Designing a nanobody against a dirigent protein from Providencia sneebia

The target is a dirigent protein from Providencia sneebia, and the chain used here may be just one domain of it.

Target sequence: MKDPSSVIFMDLKAYSTKIVGDGEEMKICGLVNAKNSYGAYAGSRMFISHVTITGYRIETGFIAISSSNEEDKAILEMCNN

The binder is a nanobody, a single antibody domain with three variable loops, CDR1 to CDR3.

Starting sequence: QVQLVESGGGLVQSGDSLRLSCTASGRISDLFNIGWYRQAPGKRRELVADITLGTMINYADSVKGRFTISRDNTKDTVYLQMNSLKPEDTAVYYCNATTKKEWVRYWGKGTQVTVSS

Modelled complex:
């Protein structure tokens, strides 16, 4: 059961990594929490995403959401680099 | 700089299969994310499937169960196996990657997939 309105993003941090042409490449990191089948939030997972900012436009690239403690650690390591 | 070259597109009939390839000019292990997007005429480019950190695989809902993404590190190539193709899968398919080191996105030039009824 998937319900987009049940997803909460927390502790968002954005990092500028490089300017390529007129675009600024950005790393977005944070926590995401989603309701389980009983309507309760079950805990937070790390996520990481790519964004490019070109003037006044924002283009979202991939988004990766952890599903395990191991993936949390891998994403956190990438976010801290 | 990373160059991404797609191949394997073509014209097929509904129900057929195709396999797309995306070959990177560098090591695909140096990429944080690599995958496939598609864009049909008049529509937004959309994610089809990707691999993050070599092991985290995501699919668009519309292709789950029909498409499989995989990689071959020895050939620095990522594949998209497309089974049970439908006319609504008709699009230009683009390879896209984000590098680990500088967090930069690169796009291939795309390969056309056309599925007739």
């Amino acid at each position: 059961m998937k319900d987009p309105s049940s997803v909460i993003f927390m502790d968002l941090k954005a990092y500028s990594t490089k300017i390529v042409g007129d675009g600024e490449e950005m790393k977005i990191c944070g926590l995401v929490n989603a309701k389980n089948s009983y309507g309760a939030y079950a805990g937070s997972r790390m996520f990481i995403s790519h964004v490019t900012i070109t003037g006044y436009r924002i283009e979202t690239g991939f988004i990766a959401i952890s599903s395990s403690n191991e993936e949390d650690k891998a994403i956190l390591e990438m976010c801290n680099n | 700089q990373v160059q991404l070259v797609e191949s394997g597109g073509g014209l097929v009939q509904s129900g057929d299969s195709l396999r797309l390839s995306c070959t990177a000019s560098g090591r695909i292990s140096d990429l944080f994310n690599i995958g496939w997007y598609r864009q049909a005429p008049g529509k937004r480019r959309e994610l089809v499937a990707d691999i993050t950190l070599g092991t985290m695989i995501n699919y668009a809902d519309s292709v789950k169960g029909r498409f499989t993404i995989s990689r071959d590190n020895t050939k620095d190539t990522v594949y998209l196996q497309m089974n049970s193709l439908k006319p609504e899968d008709t699009a230009v398919y683009y390879c896209n990657a984000t590098t680990k080191k500088e967090w930069v996105r690169y796009w291939g030039k795309g390969t056309q997939v056309t599925v007739s009824s």

The site lies across the target's strands and an adjoining helix. Ile48, Phe62, Ala64 and Met78 form a nonpolar surface there, with Thr17, Lys18, Glu25, Lys27, His50 and Glu59 as polar neighbors. Numbering is sequential along each chain, without an antibody numbering scheme. All structures and outcomes are computed, and none has been checked by experiment. Each trial is compared with the parent sequence, the best design up to that point.

The first trial makes Met56Gln + Asn58Met in CDR2, and predicted binding deteriorates. Met56 lies against target Ala64, Ile65 and Glu71, whereas Gln56 hydrogen bonds to Glu71 and the Ile65 backbone. Met58 packs against target Phe62 and Ile63, where Asn58 only grazes the latter. However, the binder shifts, and its Glu102 loses a salt bridge to target Lys18. The new contacts apparently do not repay what is lost.

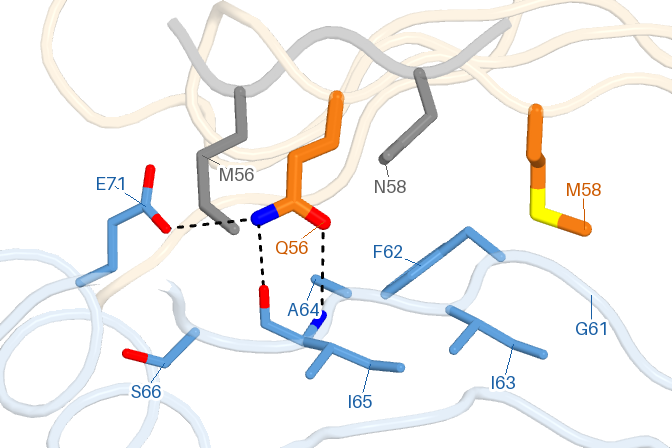
Met56Gln + Asn58Met near target Phe62, Ile63, Ile65 and Glu71, with old side chains in gray, new ones in orange and target residues in blue. These views use one predicted model apiece and draw its polar contacts as dashes; the discussion ignores those that don't recur across predictions.

Arg105Asp, in CDR3, yields a binder predicted to grip the target far less firmly. Arg105 rests on target His50 and forms a salt bridge with Glu59. Reversing the charge removes that attraction, which may matter in this parent sequence, but the variant has no reliable pose to inspect.

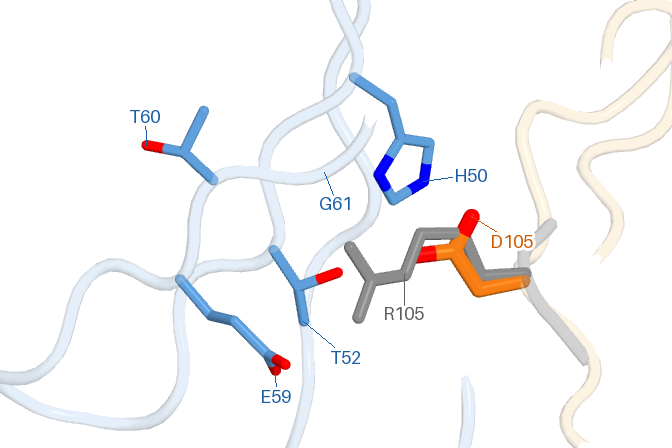
Arg105Asp laid onto the parent's pose, near target His50 and Glu59.

Next comes Trp103Phe, also in CDR3, which leaves predicted binding about the same. Trp103 contacts target Thr17, Lys27, Ile48, His50, Phe62 and Met78, and hydrogen bonds to the Met26 backbone. Phenylalanine lacks the ring NH for that bond but keeps the packing, suggesting that the bond is dispensable. The parent sequence keeps tryptophan.

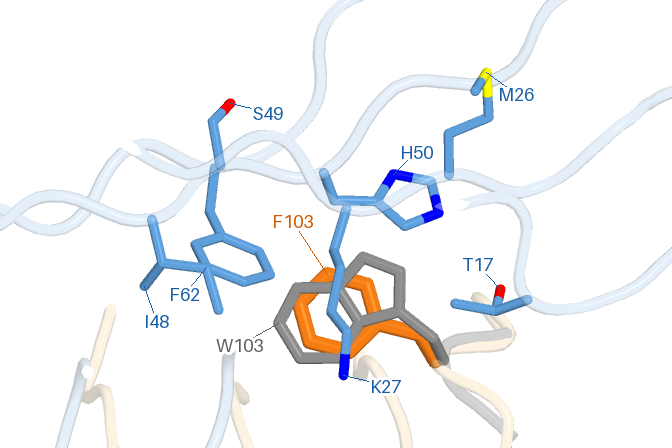
Trp103Phe among target Thr17, Met26, Lys27, Ile48, His50 and Phe62.

Here Trp103Ser + Arg105Tyr is examined, and predicted binding is diminished. Ser103 hydrogen bonds to target Thr17 and Lys27 but cannot reach Ile48, His50, Phe62 or Met78. Tyr105 gives up the Glu59 salt bridge for contacts with target Glu25, His50 and Phe62, and the pose moves. Losing the large ring at 103 is a plausible cause, though the two effects cannot be separated.

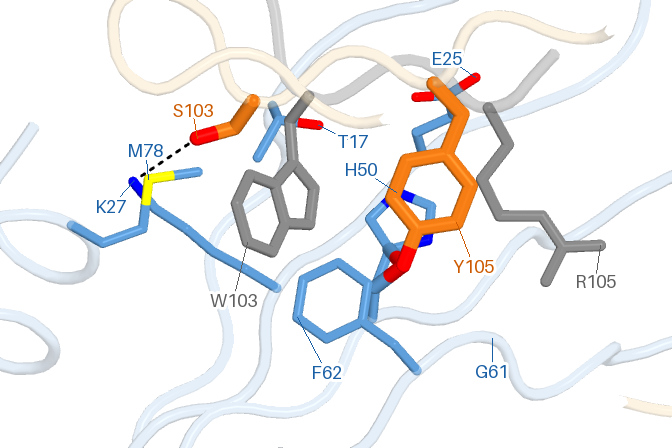
Trp103Ser + Arg105Tyr near target Thr17, Glu25, Lys27, His50 and Phe62.

Modeling suggests that upon Thr52Leu + Glu102Val the binder loses much of its affinity. In the parent sequence, Thr52 of CDR2 touches target Ala64, while Glu102 of CDR3 pairs with target Lys18 and makes a backbone hydrogen bond to Thr17. Leucine adds bulk and valine removes a charge. With no trustworthy placement of the variant, either could be responsible.

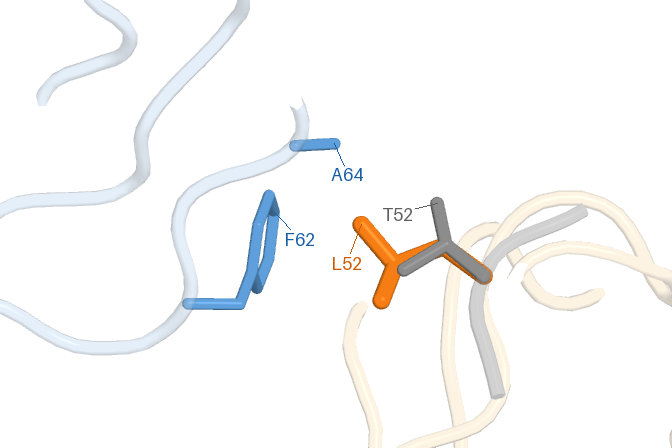
The binder's Thr52Leu substitution near target Phe62 and Ala64.

Phe32Trp + Glu102Gln is roughly neutral for predicted binding. Phe32, in CDR1, sits against target Ile48, Phe62 and Met78, while the larger tryptophan contacts Met78 and Asn81. Gln102 loses the Lys18 salt bridge and only brushes target Thr17. Binder Thr52 and Leu53 pick up contacts with Met78, which may compensate. The salt bridge thus looks nonessential, but neither substitution is kept.

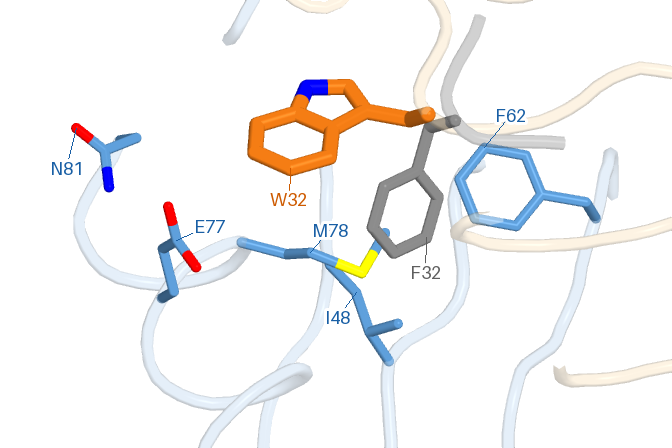
Phe32Trp near target Ile48, Phe62, Met78 and Asn81.

After Thr52Ile alone, predicted binding deteriorates. Both side chains touch target Ala64, and binder Lys100 even gains a contact with Met78, so the contacts do not explain the decline. Together with the leucine variant, this hints that the position prefers a small or polar residue.

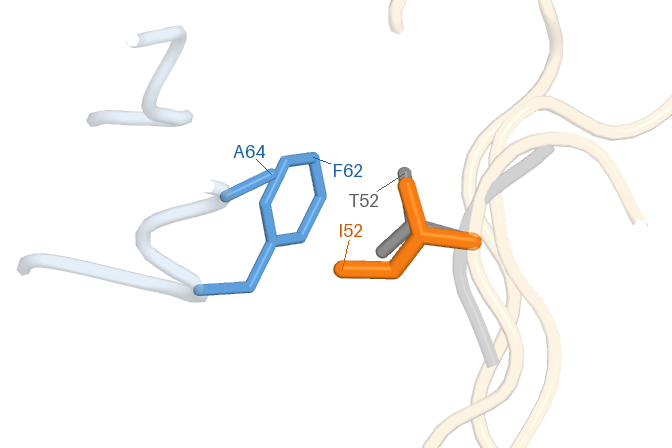
The binder's Thr52Ile substitution near target Phe62 and Ala64.

Phe32Arg gives a binder with a far weaker predicted grip. No dependable pose emerges, but the ring it removes lies on target Ile48, Phe62 and Met78. A charged group is probably costly to bury on that nonpolar surface, where tryptophan is tolerated in the earlier pair.

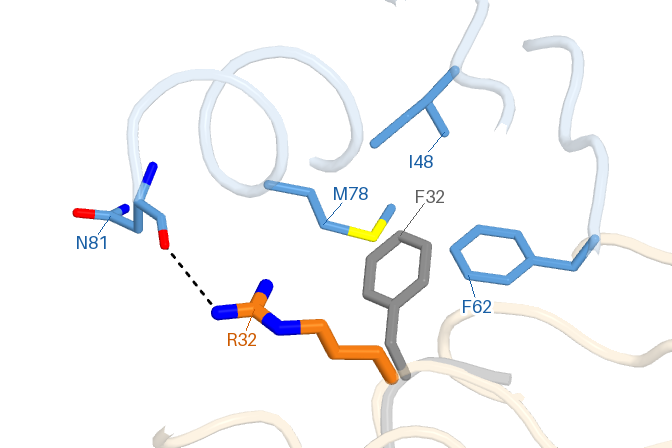
Phe32Arg near target Ile48, Phe62 and Met78.

Consider Trp103Asp, which badly hurts predicted binding. The model cannot place this variant with confidence. Aspartate is too short to cover the surface that tryptophan spans from target Thr17 to Met78, and it would bring a charge toward Ile48 and Phe62, both likely penalties.

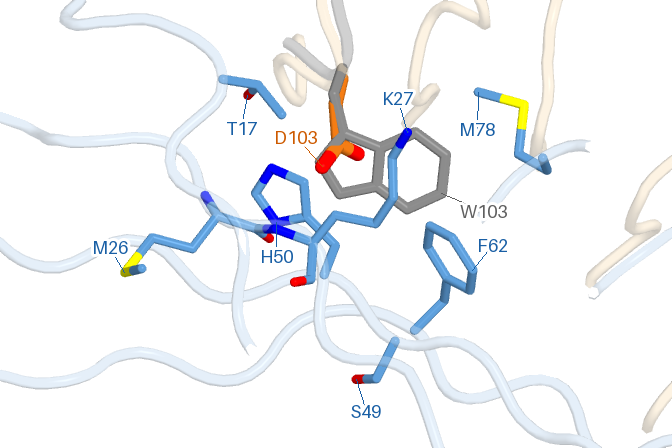
Trp103Asp laid onto the parent's pose, near target Thr17, Lys27, His50, Phe62 and Met78.

With Asn33Tyr + Asp50Ile, predicted binding is greatly diminished. Binder Asn33, in CDR1, rests on target Phe62, and binder Asp50, in CDR2, just reaches the same ring. Larger, less polar residues might crowd this spot, but the variant has no credible pose and the blame cannot be divided.

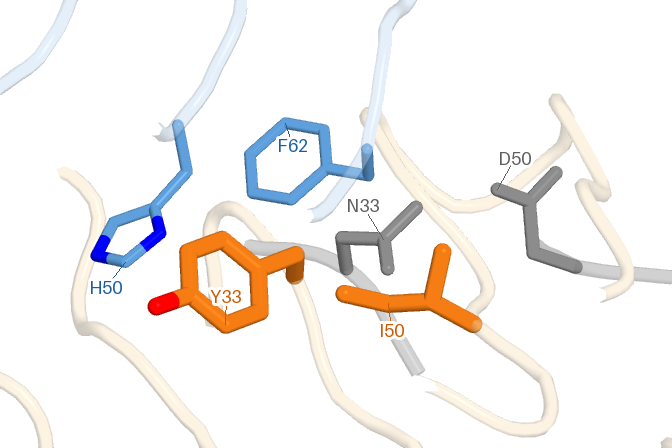
Asn33Tyr + Asp50Ile near target His50 and Phe62.

Modeling suggests that upon Thr98Val + Arg105Leu, both in CDR3, the binder gains affinity. Valine replaces threonine's hydroxyl with a methyl group, keeping the contact with target Phe62 and adding His50. Leu105 stays on His50 but gives up the Glu59 salt bridge. Better nonpolar packing around the two target rings may outweigh the lost charge pair, although neither substitution can take sole credit. Both enter the parent sequence.

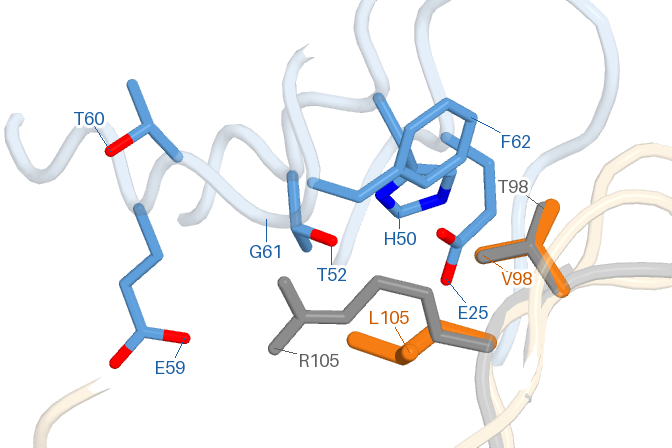
Thr98Val + Arg105Leu near target His50, Glu59 and Phe62.

Trp103Phe, tried on this new parent, is a gain for predicted binding. Phenylalanine again keeps tryptophan's packing partners and loses the Met26 hydrogen bond, but now it also touches target Ser49 and makes a backbone hydrogen bond to Thr17. The backbone of binder Leu105 bonds to target Glu25, while the Lys18 salt bridge disappears. The smaller ring may let the altered loop settle better, which would explain why the same substitution is neutral in the starting design. Phe103 is carried forward.

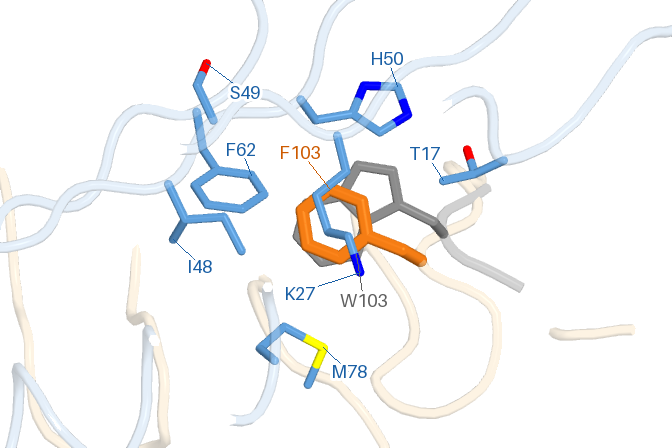
Trp103Phe among target Thr17, Lys27, Ile48, Ser49, His50, Phe62 and Met78.

After Asn33Gly, predicted binding deteriorates sharply. Without a side chain, position 33 hardly reaches target Phe62. Binder Val98 also loses target His50, and Met56 trades target Ala64 and Ile65 for Ile75. Asparagine may therefore help seat the neighboring loops, and glycine's flexibility could add to the cost.

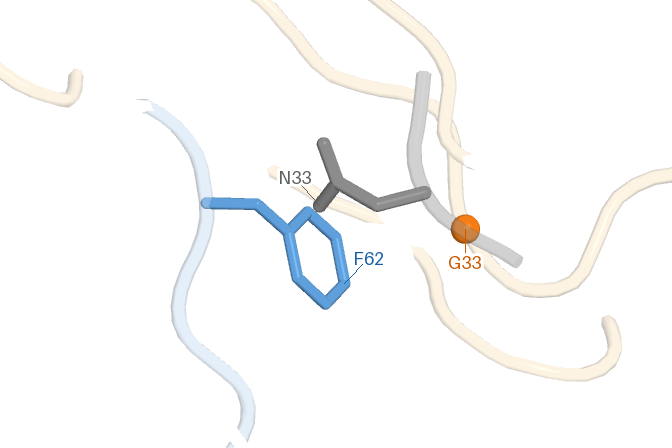
Asn33Gly beside target Phe62.

Leu105Asp yields a binder predicted to grip more firmly, and it becomes the parent sequence. Aspartate keeps leucine's contact with target His50 and its backbone hydrogen bond to Glu25, while binder Val104 gains a contact with target Thr17. It also puts a negative charge near Glu25, so the contacts offer no clear reason for the gain. Aspartate at this position fares very poorly in the starting design, but here it replaces a different residue and has Val98 and Phe103 nearby. A verdict on a residue need not survive changes to its neighbors.

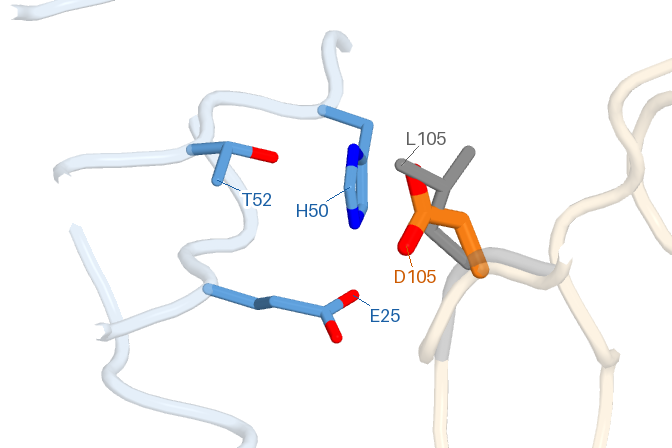
Leu105Asp near target Glu25 and His50.

Now take Asn33Ser + Phe103Ile, which severely hurts predicted binding. Serine shortens the side chain that meets target Phe62, and branched isoleucine replaces the flat ring lying among target Ile48, His50, Phe62 and Met78. No reliable pose results, and either change could account for that.

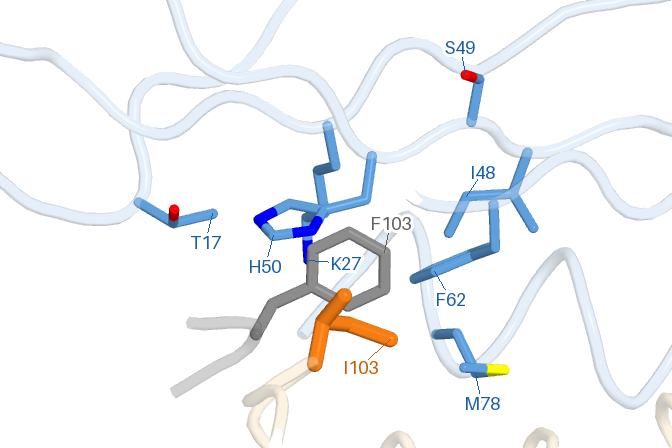
Phe103Ile near target Ile48, His50, Phe62 and Met78.

Here Asn33Leu is examined alone, and predicted binding is greatly diminished, with no convincing pose. Leucine is close to asparagine in size and might seem a natural partner for target Phe62. Since it fares poorly, as do the glycine, serine and tyrosine variants, the particular shape and polarity of asparagine's amide probably matter.

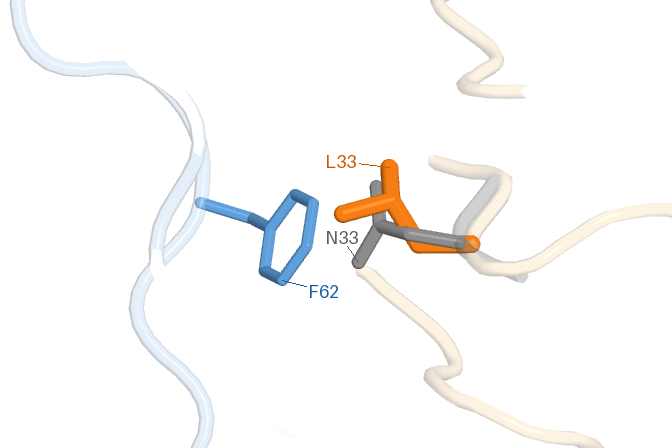
Asn33Leu laid onto the parent's pose, beside target Phe62.

The best design overall carries Thr98Val + Trp103Phe + Arg105Asp, all in CDR3. Its predicted binding is far better than that of the starting design, and its interface is modeled with confidence.

Final sequence: QVQLVESGGGLVQSGDSLRLSCTASGRISDLFNIGWYRQAPGKRRELVADITLGTMINYADSVKGRFTISRDNTKDTVYLQMNSLKPEDTAVYYCNAVTKKEFVDYWGKGTQVTVSS

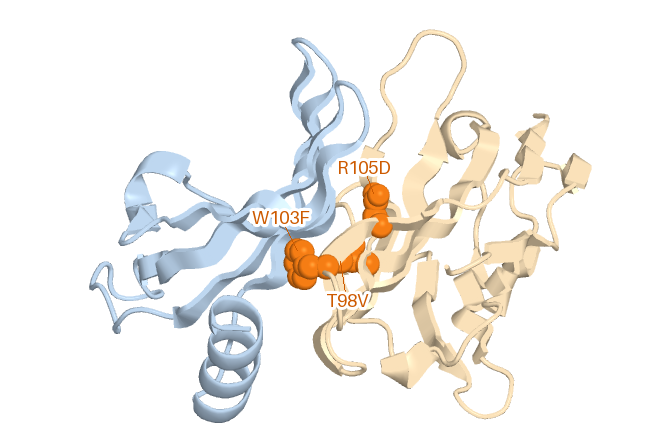
The final complex, with the target in pale blue, the binder in pale orange and the side chains that differ from the start as orange spheres.

The predictions favor a binder that covers the target's Ile48, His50, Phe62 and Met78 with aromatic rings at positions 32 and 103. Phenylalanine serves at both, with Val98 alongside and asparagine retained at 33. In CDR2, they favor keeping the small Thr52 against target Ala64 and Met56 against Ala64, Ile65 and Glu71. At the polar edge, the final design makes backbone hydrogen bonds to target Thr17 and Glu25, and aspartate is favored at 105 only in the remodeled CDR3. The framework contributes too, with Tyr37 bonding to the backbone of target Phe62 and Arg45 pairing with target Glu59.

The predictions argue against charged residues at 32 or 103, a nonaromatic residue at 103, larger aliphatic side chains at 52 and replacement of Asn33. The starting salt bridges from CDR3 appear expendable, provided that the packing around target Phe62 is preserved.